# Nanobody variants against a Gfo/Idh/MocA-like oxidoreductase domain

A methionine on a helix, with its long, flexible, sulfur-bearing side chain, is the most distinctive residue of the site examined here. The target is a Gfo/Idh/MocA-like oxidoreductase N-terminal domain-containing protein from a Gammaproteobacteria bacterium, and the binder is a 126-residue nanobody. All structures and binding effects described here are computed, and none is measured in a laboratory.

Target sequence: MINWGIFGTGMIARALAVSIRDSEGSNLKAVASRSIEKAERFAEKYNCLAIEGYENLLNIDELDAIYVATPHDSHFDLALASIEAKKSVLCKKANDH

Starting nanobody sequence: QVQLVESGGGLVQAGGSLRLSCAVSGRTSGIYELGWFRQAPGKEREFVATIIYSSGGTLYADSVKGRFTISRDTAKNMVFLQMNSLKIEDTALYYCAVEAIIDYDASGLADTEFYWGQGTQVTVSS

Computed backbone of the complex, before any changes:
């Protein structure tokens, strides 16, 4: 069972939440947003924990992997922080298939 | 405050092609990413494709890779979806979506707003 965390609540975050829910062996554990209200709305829809602030997501020891679904300017910093917390990282990239 | 108008839907035979268009108007500053989602009867709205407004970088759902191509026209604030080799399973209401950056915090992390269109129907027949 792979426990996923997501940074962000936007377009790609919604796509990933559905994919994780439909997959065997994956679980969506938590989502983080700068806005607790956005995190809570997302978490209620996709049945996960709502976390205010991206740094606080990394404190959840159960997480095995992090998907970075925020706008491009923040991808590198968030990916680096996730690797430093010893979590596998997946980012949305321009031109990545 | 942002308006999205989809067009180009219709009835097409399996194996055929359609091109969807979406015009974005209103407050278009901060547009970061444009995309397409679809909703088949009895199913949740699902991701199809996105494109980064500035760079043109794309991402596709696995079910449409190699068949669908997203593109945009930054001068006209439009996004397009070229759909080739259409299958009956592609029948759905297709929604244009836009994500716009509205704020940055002191650390430089963005906050966004998400806008949907009304949808355009694509029906694929055998």
């Amino acid at each position: 069972m792979i426990n996923w965390g997501i940074f962000g609540t936007g377009m790609i975050a919604r796509a990933l939440a559905v994919s994780i829910r439909d997959s065997e062996g994956s679980n969506l554990k938590a989502v983080a947003s700068r806005s607790i209200e956005k995190a809570e709305r997302f978490a209620e829809k996709y049945n996960c924990l709502a976390i205010e602030g991206y740094e606080n997501l990394l404190n959840i020891d159960e997480l095995d992997a992090i998907y970075v679904a925020t706008p491009h300017d923040s991808h590198f910093d968030l990916a680096l922080a996730s690797i430093e917390a010893k979590k596998s990282v997946l980012c949305k990239k321009a031109n990545d298939h | 405050q942002v308006q999205l108008v989809e067009s180009g839907g219709g009835l097409v035979q399996a194996g055929g092609s359609l091109r969807l268009s979406c015009a974005v108007s209103g407050r278009t500053s901060g547009i970061y990413e444009l995309g397409w989602f679809r909703q088949a009867p009895g199913k949740e709205r699902e991701f199809v494709a996105t494109i980064i407004y500035s760079s043109g970088g794309t991402l596709y759902a696995d079910s449409v890779k190699g068949r669908f191509t997203i593109s945009r026209d930054t001068a006209k604030n439009m996004v397009f979806l070229q759909m080739n080799s259409l299958k009956i399973e592609d029948t759905a209401l297709y929604y244009c979506a836009v994500e716009a950056i509205i704020d940055y915090d002191a650390s430089g992390l963005a906050d966004t707003e998400f806008y949907w269109g009304q949808g355009t129907q694509v029906t694929v027949s055998s």

Numbering is sequential along each chain and follows no antibody scheme. CDR1, CDR2 and CDR3 are the nanobody's variable loops. Each variant is made from and compared with the baseline, the best design so far, which is initially the starting nanobody.

1. Glutamine in place of Ala110, in CDR3, yields a binder predicted to grip the target less firmly than the baseline. The mutation exchanges a methyl group for a longer, polar amide. Neither the starting nanobody nor the variant is placed reliably on the target, so contacts cannot explain the loss.

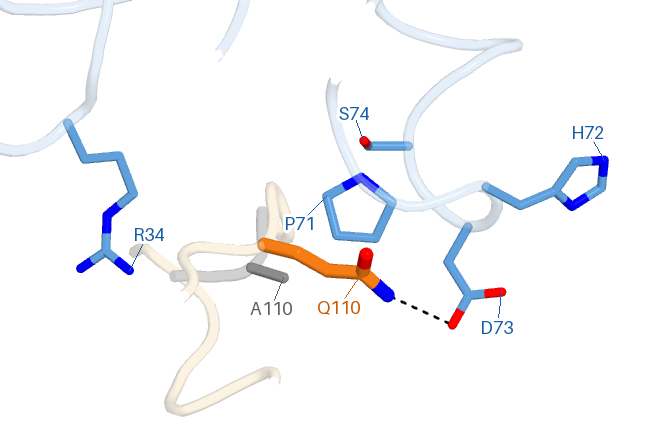
Glutamine (orange, the new side chain) in place of binder Ala110 (gray, the old one), with target Arg34, Pro71, His72, Asp73 and Ser74 in blue. Here and below, any dashes link polar atoms that lie close in one sampled model; the description keeps to bonds found in a majority of the models.

2. With tryptophan in place of Glu99, in CDR3, predicted affinity decreases relative to the baseline. A negative charge gives way to a bulky aromatic ring, but the binding geometry remains uncertain and no target partner can be assigned to either side chain.

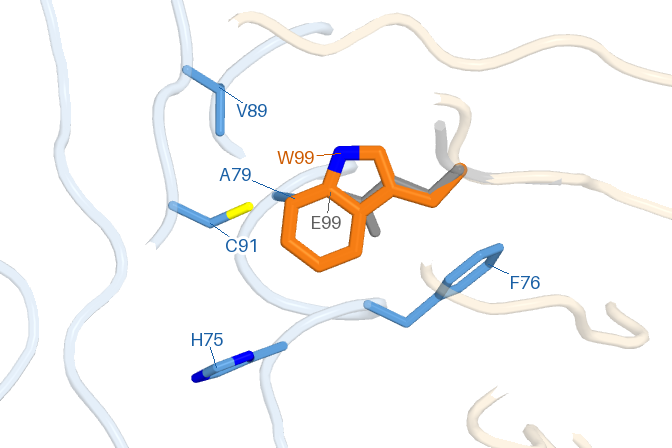
Tryptophan in place of binder Glu99, with the old binder laid onto the new pose and target His75, Phe76, Ala79, Val89 and Cys91 shown.

3. For methionine in place of Ala97, tyrosine in place of Asp111 and tryptophan in place of Glu113, the model reports impaired binding. These mutations make CDR3 bulkier and less acidic. The added hydrophobic surface does not produce a well-defined complex, and the separate effects are unknown.

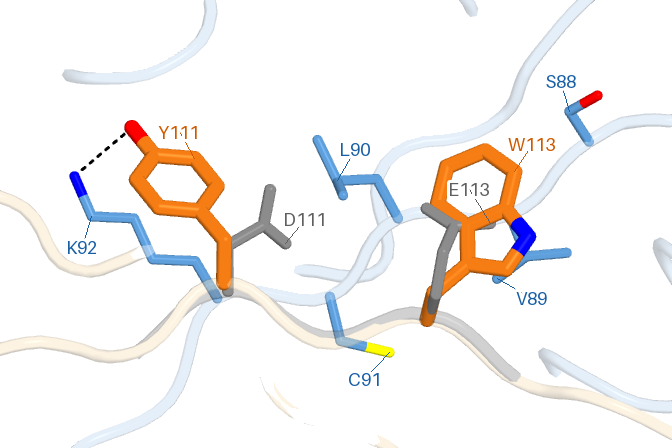
Tyrosine and tryptophan in place of binder Asp111 and Glu113, with the old binder overlaid on the new pose, alongside target Ser88 through Lys92.

4. Glutamine in place of Tyr32, glutamine in place of Thr58 and lysine in place of Thr112 yield a binder expected to hold the target less firmly than the baseline. CDR1 loses an aromatic ring, CDR2 gains an amide and CDR3 gains a positive charge. The placement is too doubtful to show which change matters.

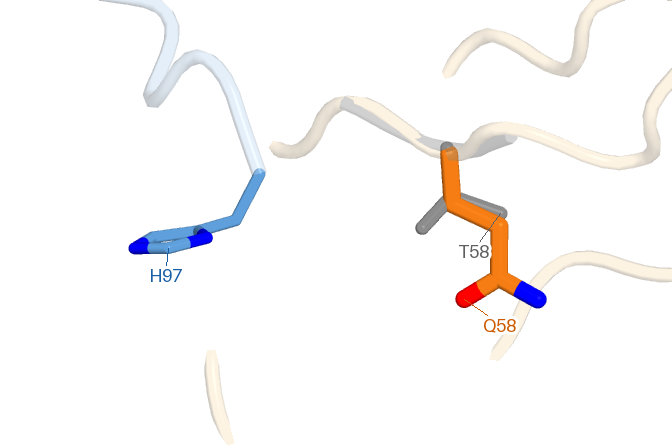
Glutamine in place of binder Thr58, with the old binder superimposed on the new pose and target His97 shown.

5. With threonine in place of Val98, glutamine in place of Glu99 and serine in place of Asp103, computed affinity falls below the baseline. CDR3 loses two negative charges, and a nonpolar side chain acquires a hydroxyl. There is again no dependable interface from which to read a cause.

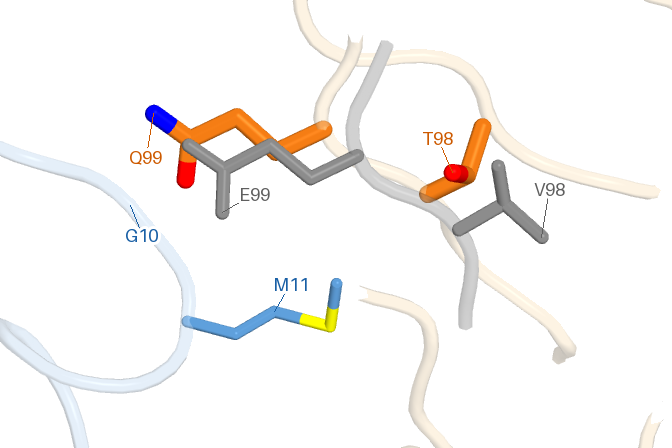
Glutamine and threonine in place of binder Glu99 and Val98, with target Gly10 and Met11.

6. For leucine in place of Ser55, arginine in place of Gly57 and lysine in place of Leu109, the prediction is impaired binding. The first two enlarge small CDR2 residues, and the third puts a charge at a hydrophobic CDR3 position. How this variant meets the target is unresolved.

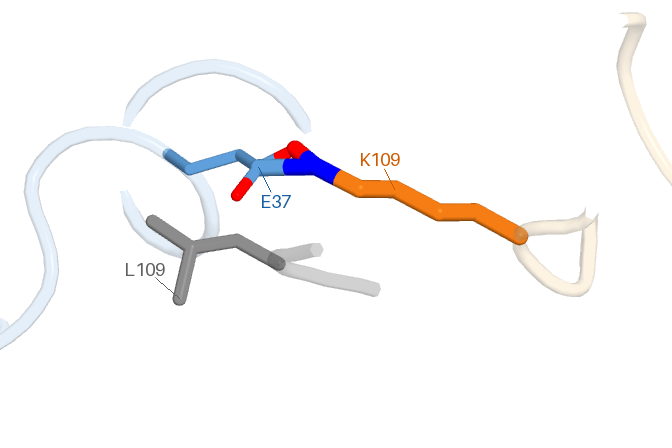
Lysine in place of binder Leu109, with the old binder laid onto the new pose and target Glu37 shown.

7. Methionine in place of Thr50, in CDR2, and tyrosine in place of Phe114, in CDR3, yield a binder with a weaker modelled grip than the baseline. Position 50 becomes longer and less polar, while position 114 keeps its ring and gains a hydroxyl. No trustworthy contacts are available to account for the result.

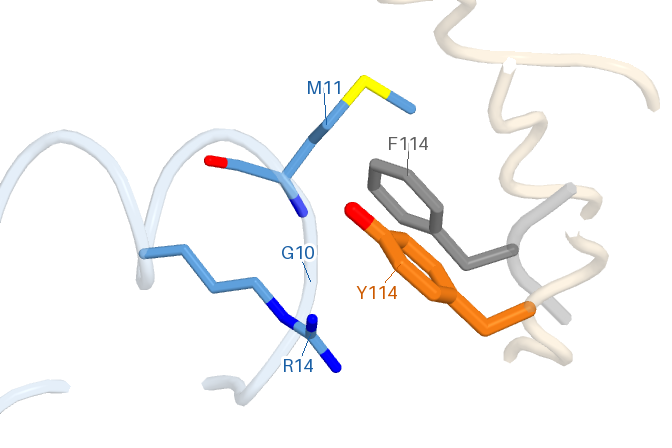
Tyrosine in place of binder Phe114, with target Gly10, Met11 and Arg14.

8. With aspartate in place of Gly35, in CDR1, predicted affinity decreases. The mutation adds both volume and charge where there was no side chain. Either could be unfavorable, but the nanobody's position on the target is too uncertain to tell.

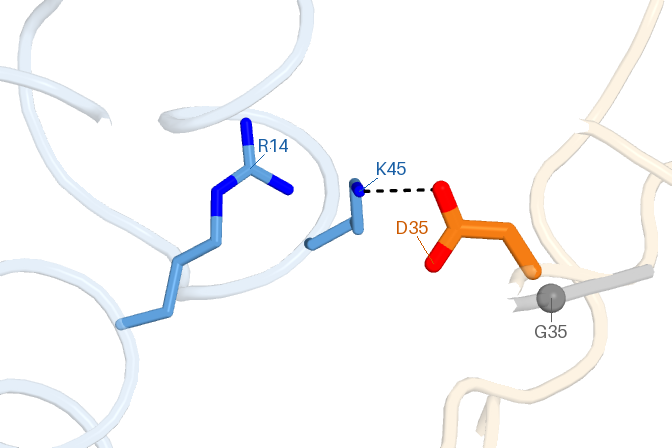
Aspartate in place of binder Gly35, with the old binder overlaid on the new pose, alongside target Arg14 and Lys45.

9. For tyrosine in place of Thr58, tryptophan in place of Glu99 and aspartate in place of Ile101, the model gives impaired binding. CDR2 and CDR3 each gain a ring, and a negative charge shifts along CDR3. No credible binding mode emerges to explain the loss, and the starting nanobody remains the baseline.

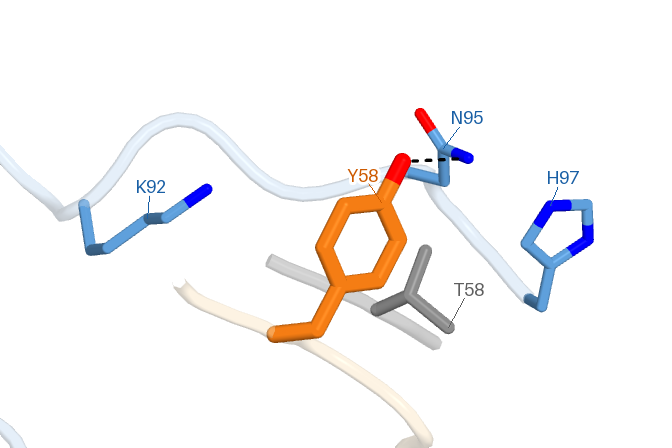
Tyrosine in place of binder Thr58, with target Lys92, Asn95 and His97.

10. Methionine in place of Phe114, in CDR3, yields a binder predicted to grip the target more firmly than the baseline. The complex, previously ill-defined, now has a reliable geometry in which binder Met114 rests against target Gly10 and Met11. Glycine leaves the target backbone exposed, and a flexible, unbranched side chain plausibly follows that surface better than a rigid ring. This variant becomes the baseline.

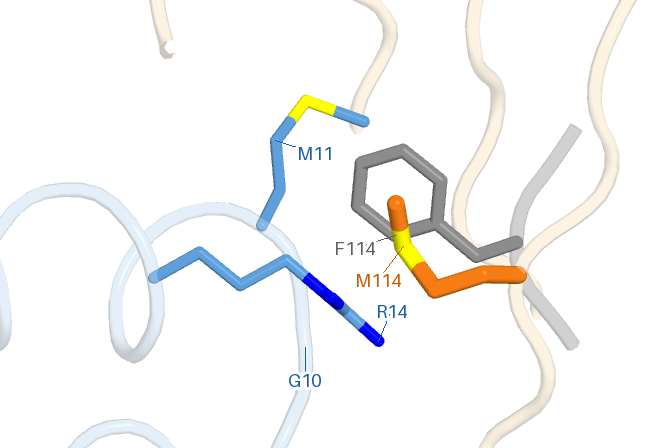
Methionine in place of binder Phe114, with target Gly10, Met11 and Arg14.

11. With glycine in place of Leu109, in CDR3, computed affinity drops relative to the baseline. The leucine nestles against target Tyr54, Ser74 and Leu78, and its backbone hydrogen-bonds to target Arg34, whereas glycine only grazes Arg34 and Ser74. The salt bridge from binder Asp103 to target Arg34 also disappears, as does the backbone hydrogen bond from binder Ala110 to target Tyr54. The leucine appears to be a hydrophobic anchor that steadies the surrounding loop, and it is retained.

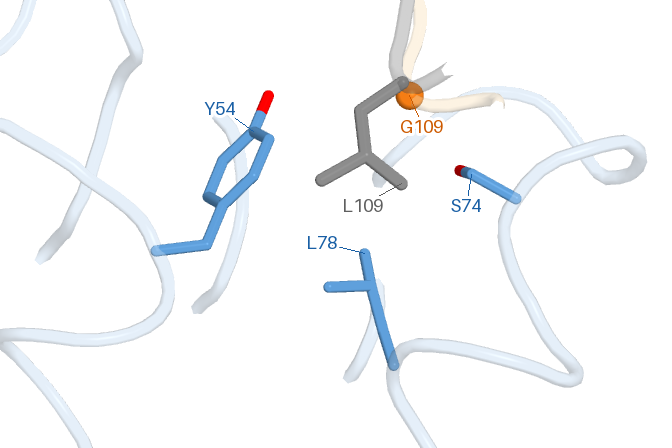
Glycine in place of binder Leu109, with target Tyr54, Ser74 and Leu78.

12. For threonine in place of Glu33, in CDR1, and leucine in place of Ile102, in CDR3, the model reports improved binding. Position 33 lies against target Met11 and Ile12 both before and after, and position 102 stays in marginal contact with target Lys38. A small, uncharged residue may suit that hydrophobic pair better than a carboxylate, although neither mutation is tested alone. In the framework, binder Glu44 moves its salt bridge from target Arg21 to target Lys45, which also gains a hydrogen bond with the backbone of binder Arg45. Against these gains, binder Asp62 approaches the like-charged target Asp22, binder Tyr104 loses a hydrogen bond to target Asp73, and binder Leu109 loses its packing with target Ser74. Both mutations are carried forward.

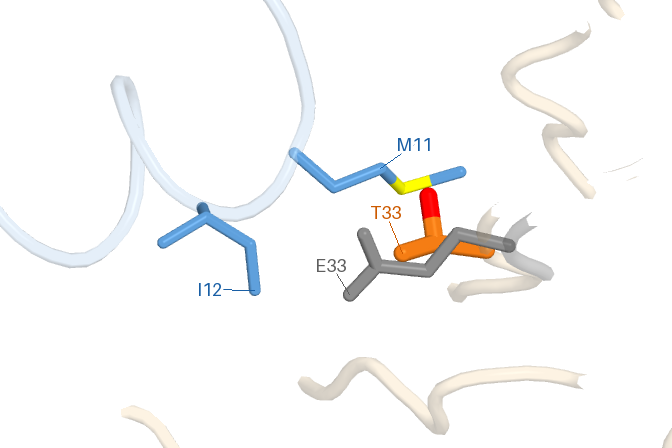
Threonine in place of binder Glu33, with target Met11 and Ile12.

13. Methionine in place of Leu34 (CDR1), alanine in place of Thr58 (CDR2) and lysine in place of Ala100 (CDR3) yield a binder expected to hold the target more firmly than the baseline. Binder position 34 only brushes target Met11 in either form, position 58 gives up a faint contact with target Ala94, and position 100 has no consistent partner before or after. The backbone of binder Ala110 gains a hydrogen bond to target Tyr54, while that of binder Leu109 loses its bond to target Arg34. These contacts do not explain the gain, which may arise indirectly through loop shape. All three mutations enter the baseline.

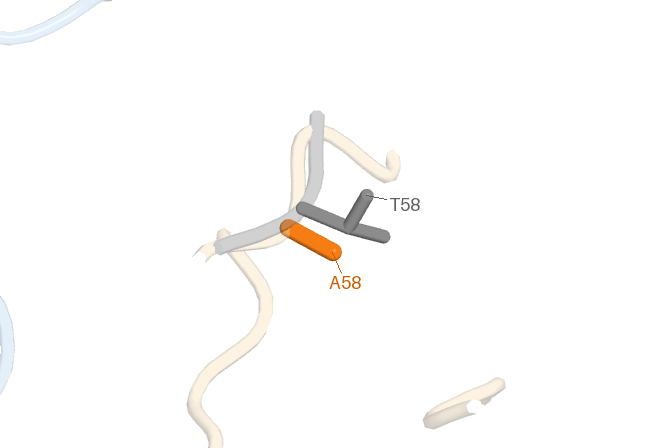
Alanine in place of binder Thr58, with no target residue near enough to be drawn.

14. With glutamate in place of Thr33 and phenylalanine in place of Met114, predicted affinity falls far below the baseline. Both mutations restore starting residues. Binder Glu33 keeps contact with target Met11 but not Ile12, while binder Phe114 still meets target Gly10 and Met11 and also reaches Arg14. The bonds from binder Glu44 and Arg45 to target Lys45 vanish, and binder Leu59 parts from target Ile12, though the backbone of binder Leu109 regains its bond to target Arg34. The charge and the ring together may shift the nanobody on the helix. Neither is kept.

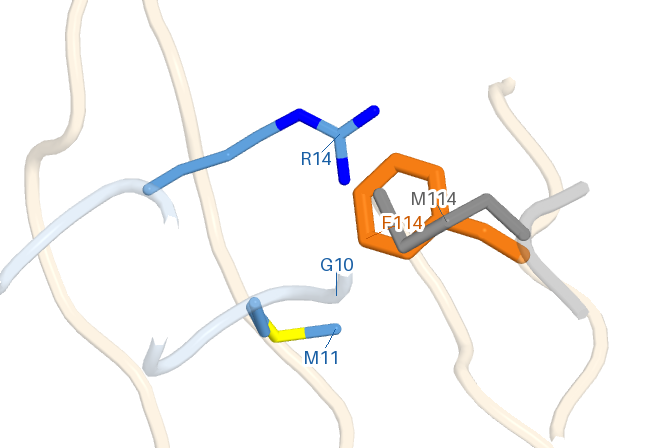
Phenylalanine in place of binder Met114, with target Gly10, Met11 and Arg14.

15. For asparagine in place of Ile52, in CDR2, and tryptophan in place of Thr112, in CDR3, the prediction is severely impaired binding. In the baseline, binder Ile52 sits against target Ile12 and Asn95, and the backbone of binder Thr112 hydrogen-bonds to target Lys38. The variant can no longer be placed reliably. A polar amide may be a poor partner for Ile12, or the large indole may disturb CDR3, but the effects cannot be separated. The baseline stands.

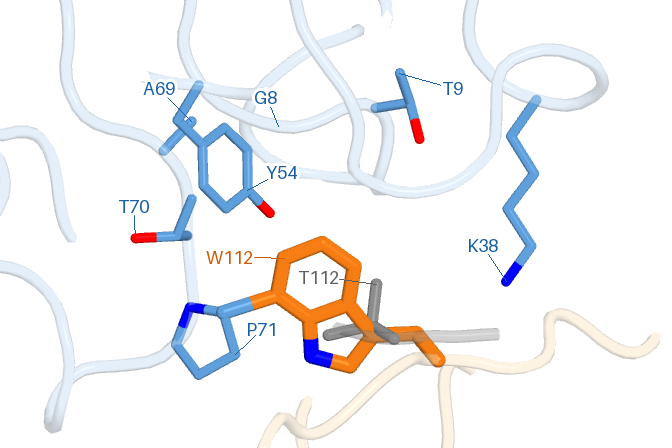
Tryptophan in place of binder Thr112, with target residues including Thr9, Lys38, Tyr54, Thr70 and Pro71.

16. Leucine in place of Met34, arginine in place of Ser107 and phenylalanine in place of Leu109 yield a binder predicted to grip less firmly than the baseline. Binder position 34 still only skims target Met11. In CDR3, Ser107 forms a main-chain hydrogen bond with the backbone of target Phe76, which arginine exchanges for a salt bridge to target Glu55 and a backbone bond to target His72. Binder Leu109 contacts target Phe7, Tyr54, Thr70 and Phe76, and phenylalanine trades the latter two for His72 and Leu78. Target Arg34 gains bonds to binder Asp103, Asp105 and Phe109, but binder Ala110 loses its bond to target Tyr54. The new polar contacts apparently fail to compensate for the altered fit of the loop, and the variant is set aside.

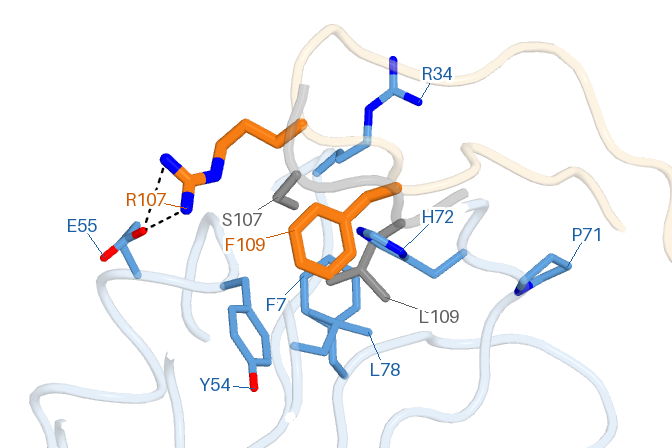
Phenylalanine and arginine in place of binder Leu109 and Ser107, with target residues including Phe7, Arg34, Tyr54, Glu55, His72 and Leu78.

17. With glutamine in place of Asp105 and phenylalanine in place of Met114, both in CDR3, computed affinity decreases sharply. Position 105 lies against target Arg34 either way, although glutamine lacks the complementary charge. Phenylalanine again adds target Arg14 to the contacts with Gly10 and Met11. Binder Asp111 gains a salt bridge to target Arg34, while binder Ala110 loses its backbone bond to target Tyr54. The result is consistent with the preference for methionine isolated in variant 10, but the lost charge may also contribute. The baseline is unchanged.

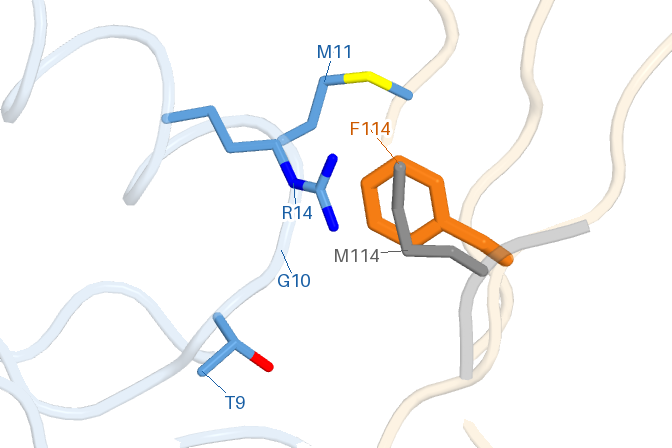
Phenylalanine in place of binder Met114, with target Thr9, Gly10, Met11 and Arg14.

18. For threonine in place of Gly35, in CDR1, the model reports greatly impaired binding. Glycine is only just within reach of target Met11, whereas threonine presses directly against it. Binder Thr33 loses its own packing with Met11, binder Phe37 leaves target Arg14, and the salt bridge from binder Glu44 to target Lys45 breaks. Binder Ile52, Leu59 and Leu109 pick up contacts with target Ala94, His97 and His72, respectively. Since aspartate is also unfavorable here, glycine probably leaves room that the target methionine needs, and it is retained.

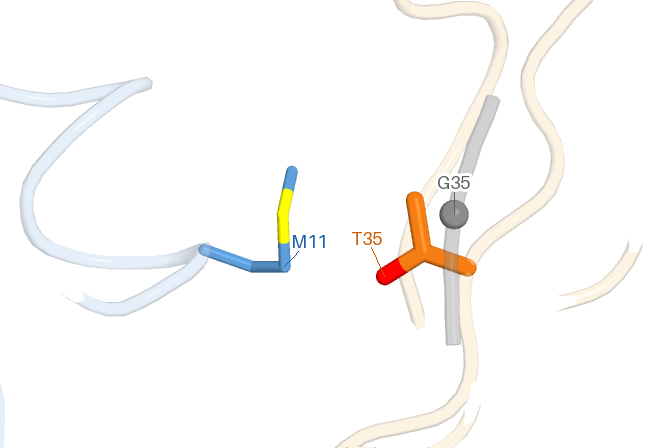
Threonine in place of binder Gly35, with target Met11.

The best design overall is variant 13, which is predicted to bind far better than the starting nanobody and has a confidently modelled interface. It differs from the start by carrying Thr33, Met34, Ala58, Lys100, Leu102 and Met114.

Final nanobody sequence: QVQLVESGGGLVQAGGSLRLSCAVSGRTSGIYTMGWFRQAPGKEREFVATIIYSSGGALYADSVKGRFTISRDTAKNMVFLQMNSLKIEDTALYYCAVEKILDYDASGLADTEMYWGQGTQVTVSS

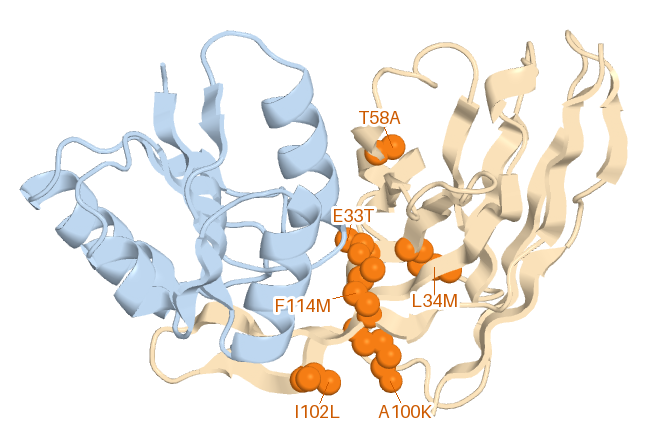
The whole final complex, with the target in pale blue, the binder in pale orange and the side chains that differ from the start as orange spheres.

The predictions favor a binder that surrounds target Met11 without crowding it. Binder Thr33, Phe37, Thr50, Ala97, Glu99 and Met114 line this residue, and Glu99 also hydrogen-bonds to its backbone. Single mutations support flexible methionine at position 114 and glycine at position 35, while the case for a small, neutral residue at 33 rests on paired changes. Hydrophobic binder residues Phe47, Ile52 and Leu59 extend the interface along target Ile12, Ala15 and Val18.

At the neighboring patch, the predictions favor leucine at binder position 109, seated among target Phe7, Tyr54, Thr70 and Phe76, with backbone hydrogen bonds from binder residues 106 to 108 and 110 around it. Acidic side chains meet the target's basic residues: binder Asp103 pairs with Arg34, Asp111 and Glu113 with Lys38, and Glu44 with Lys45, though none of these is tested alone.

The changes the predictions most clearly disfavor are added bulk at binder position 35, an aromatic ring at 114 and removal of the side chain at 109. Tryptophan at 99 and glutamine at 110 also fare worse in the starting nanobody. An extra contact is best avoided when it comes at the expense of the fit around target Met11 or the backbone hydrogen bonds of CDR3.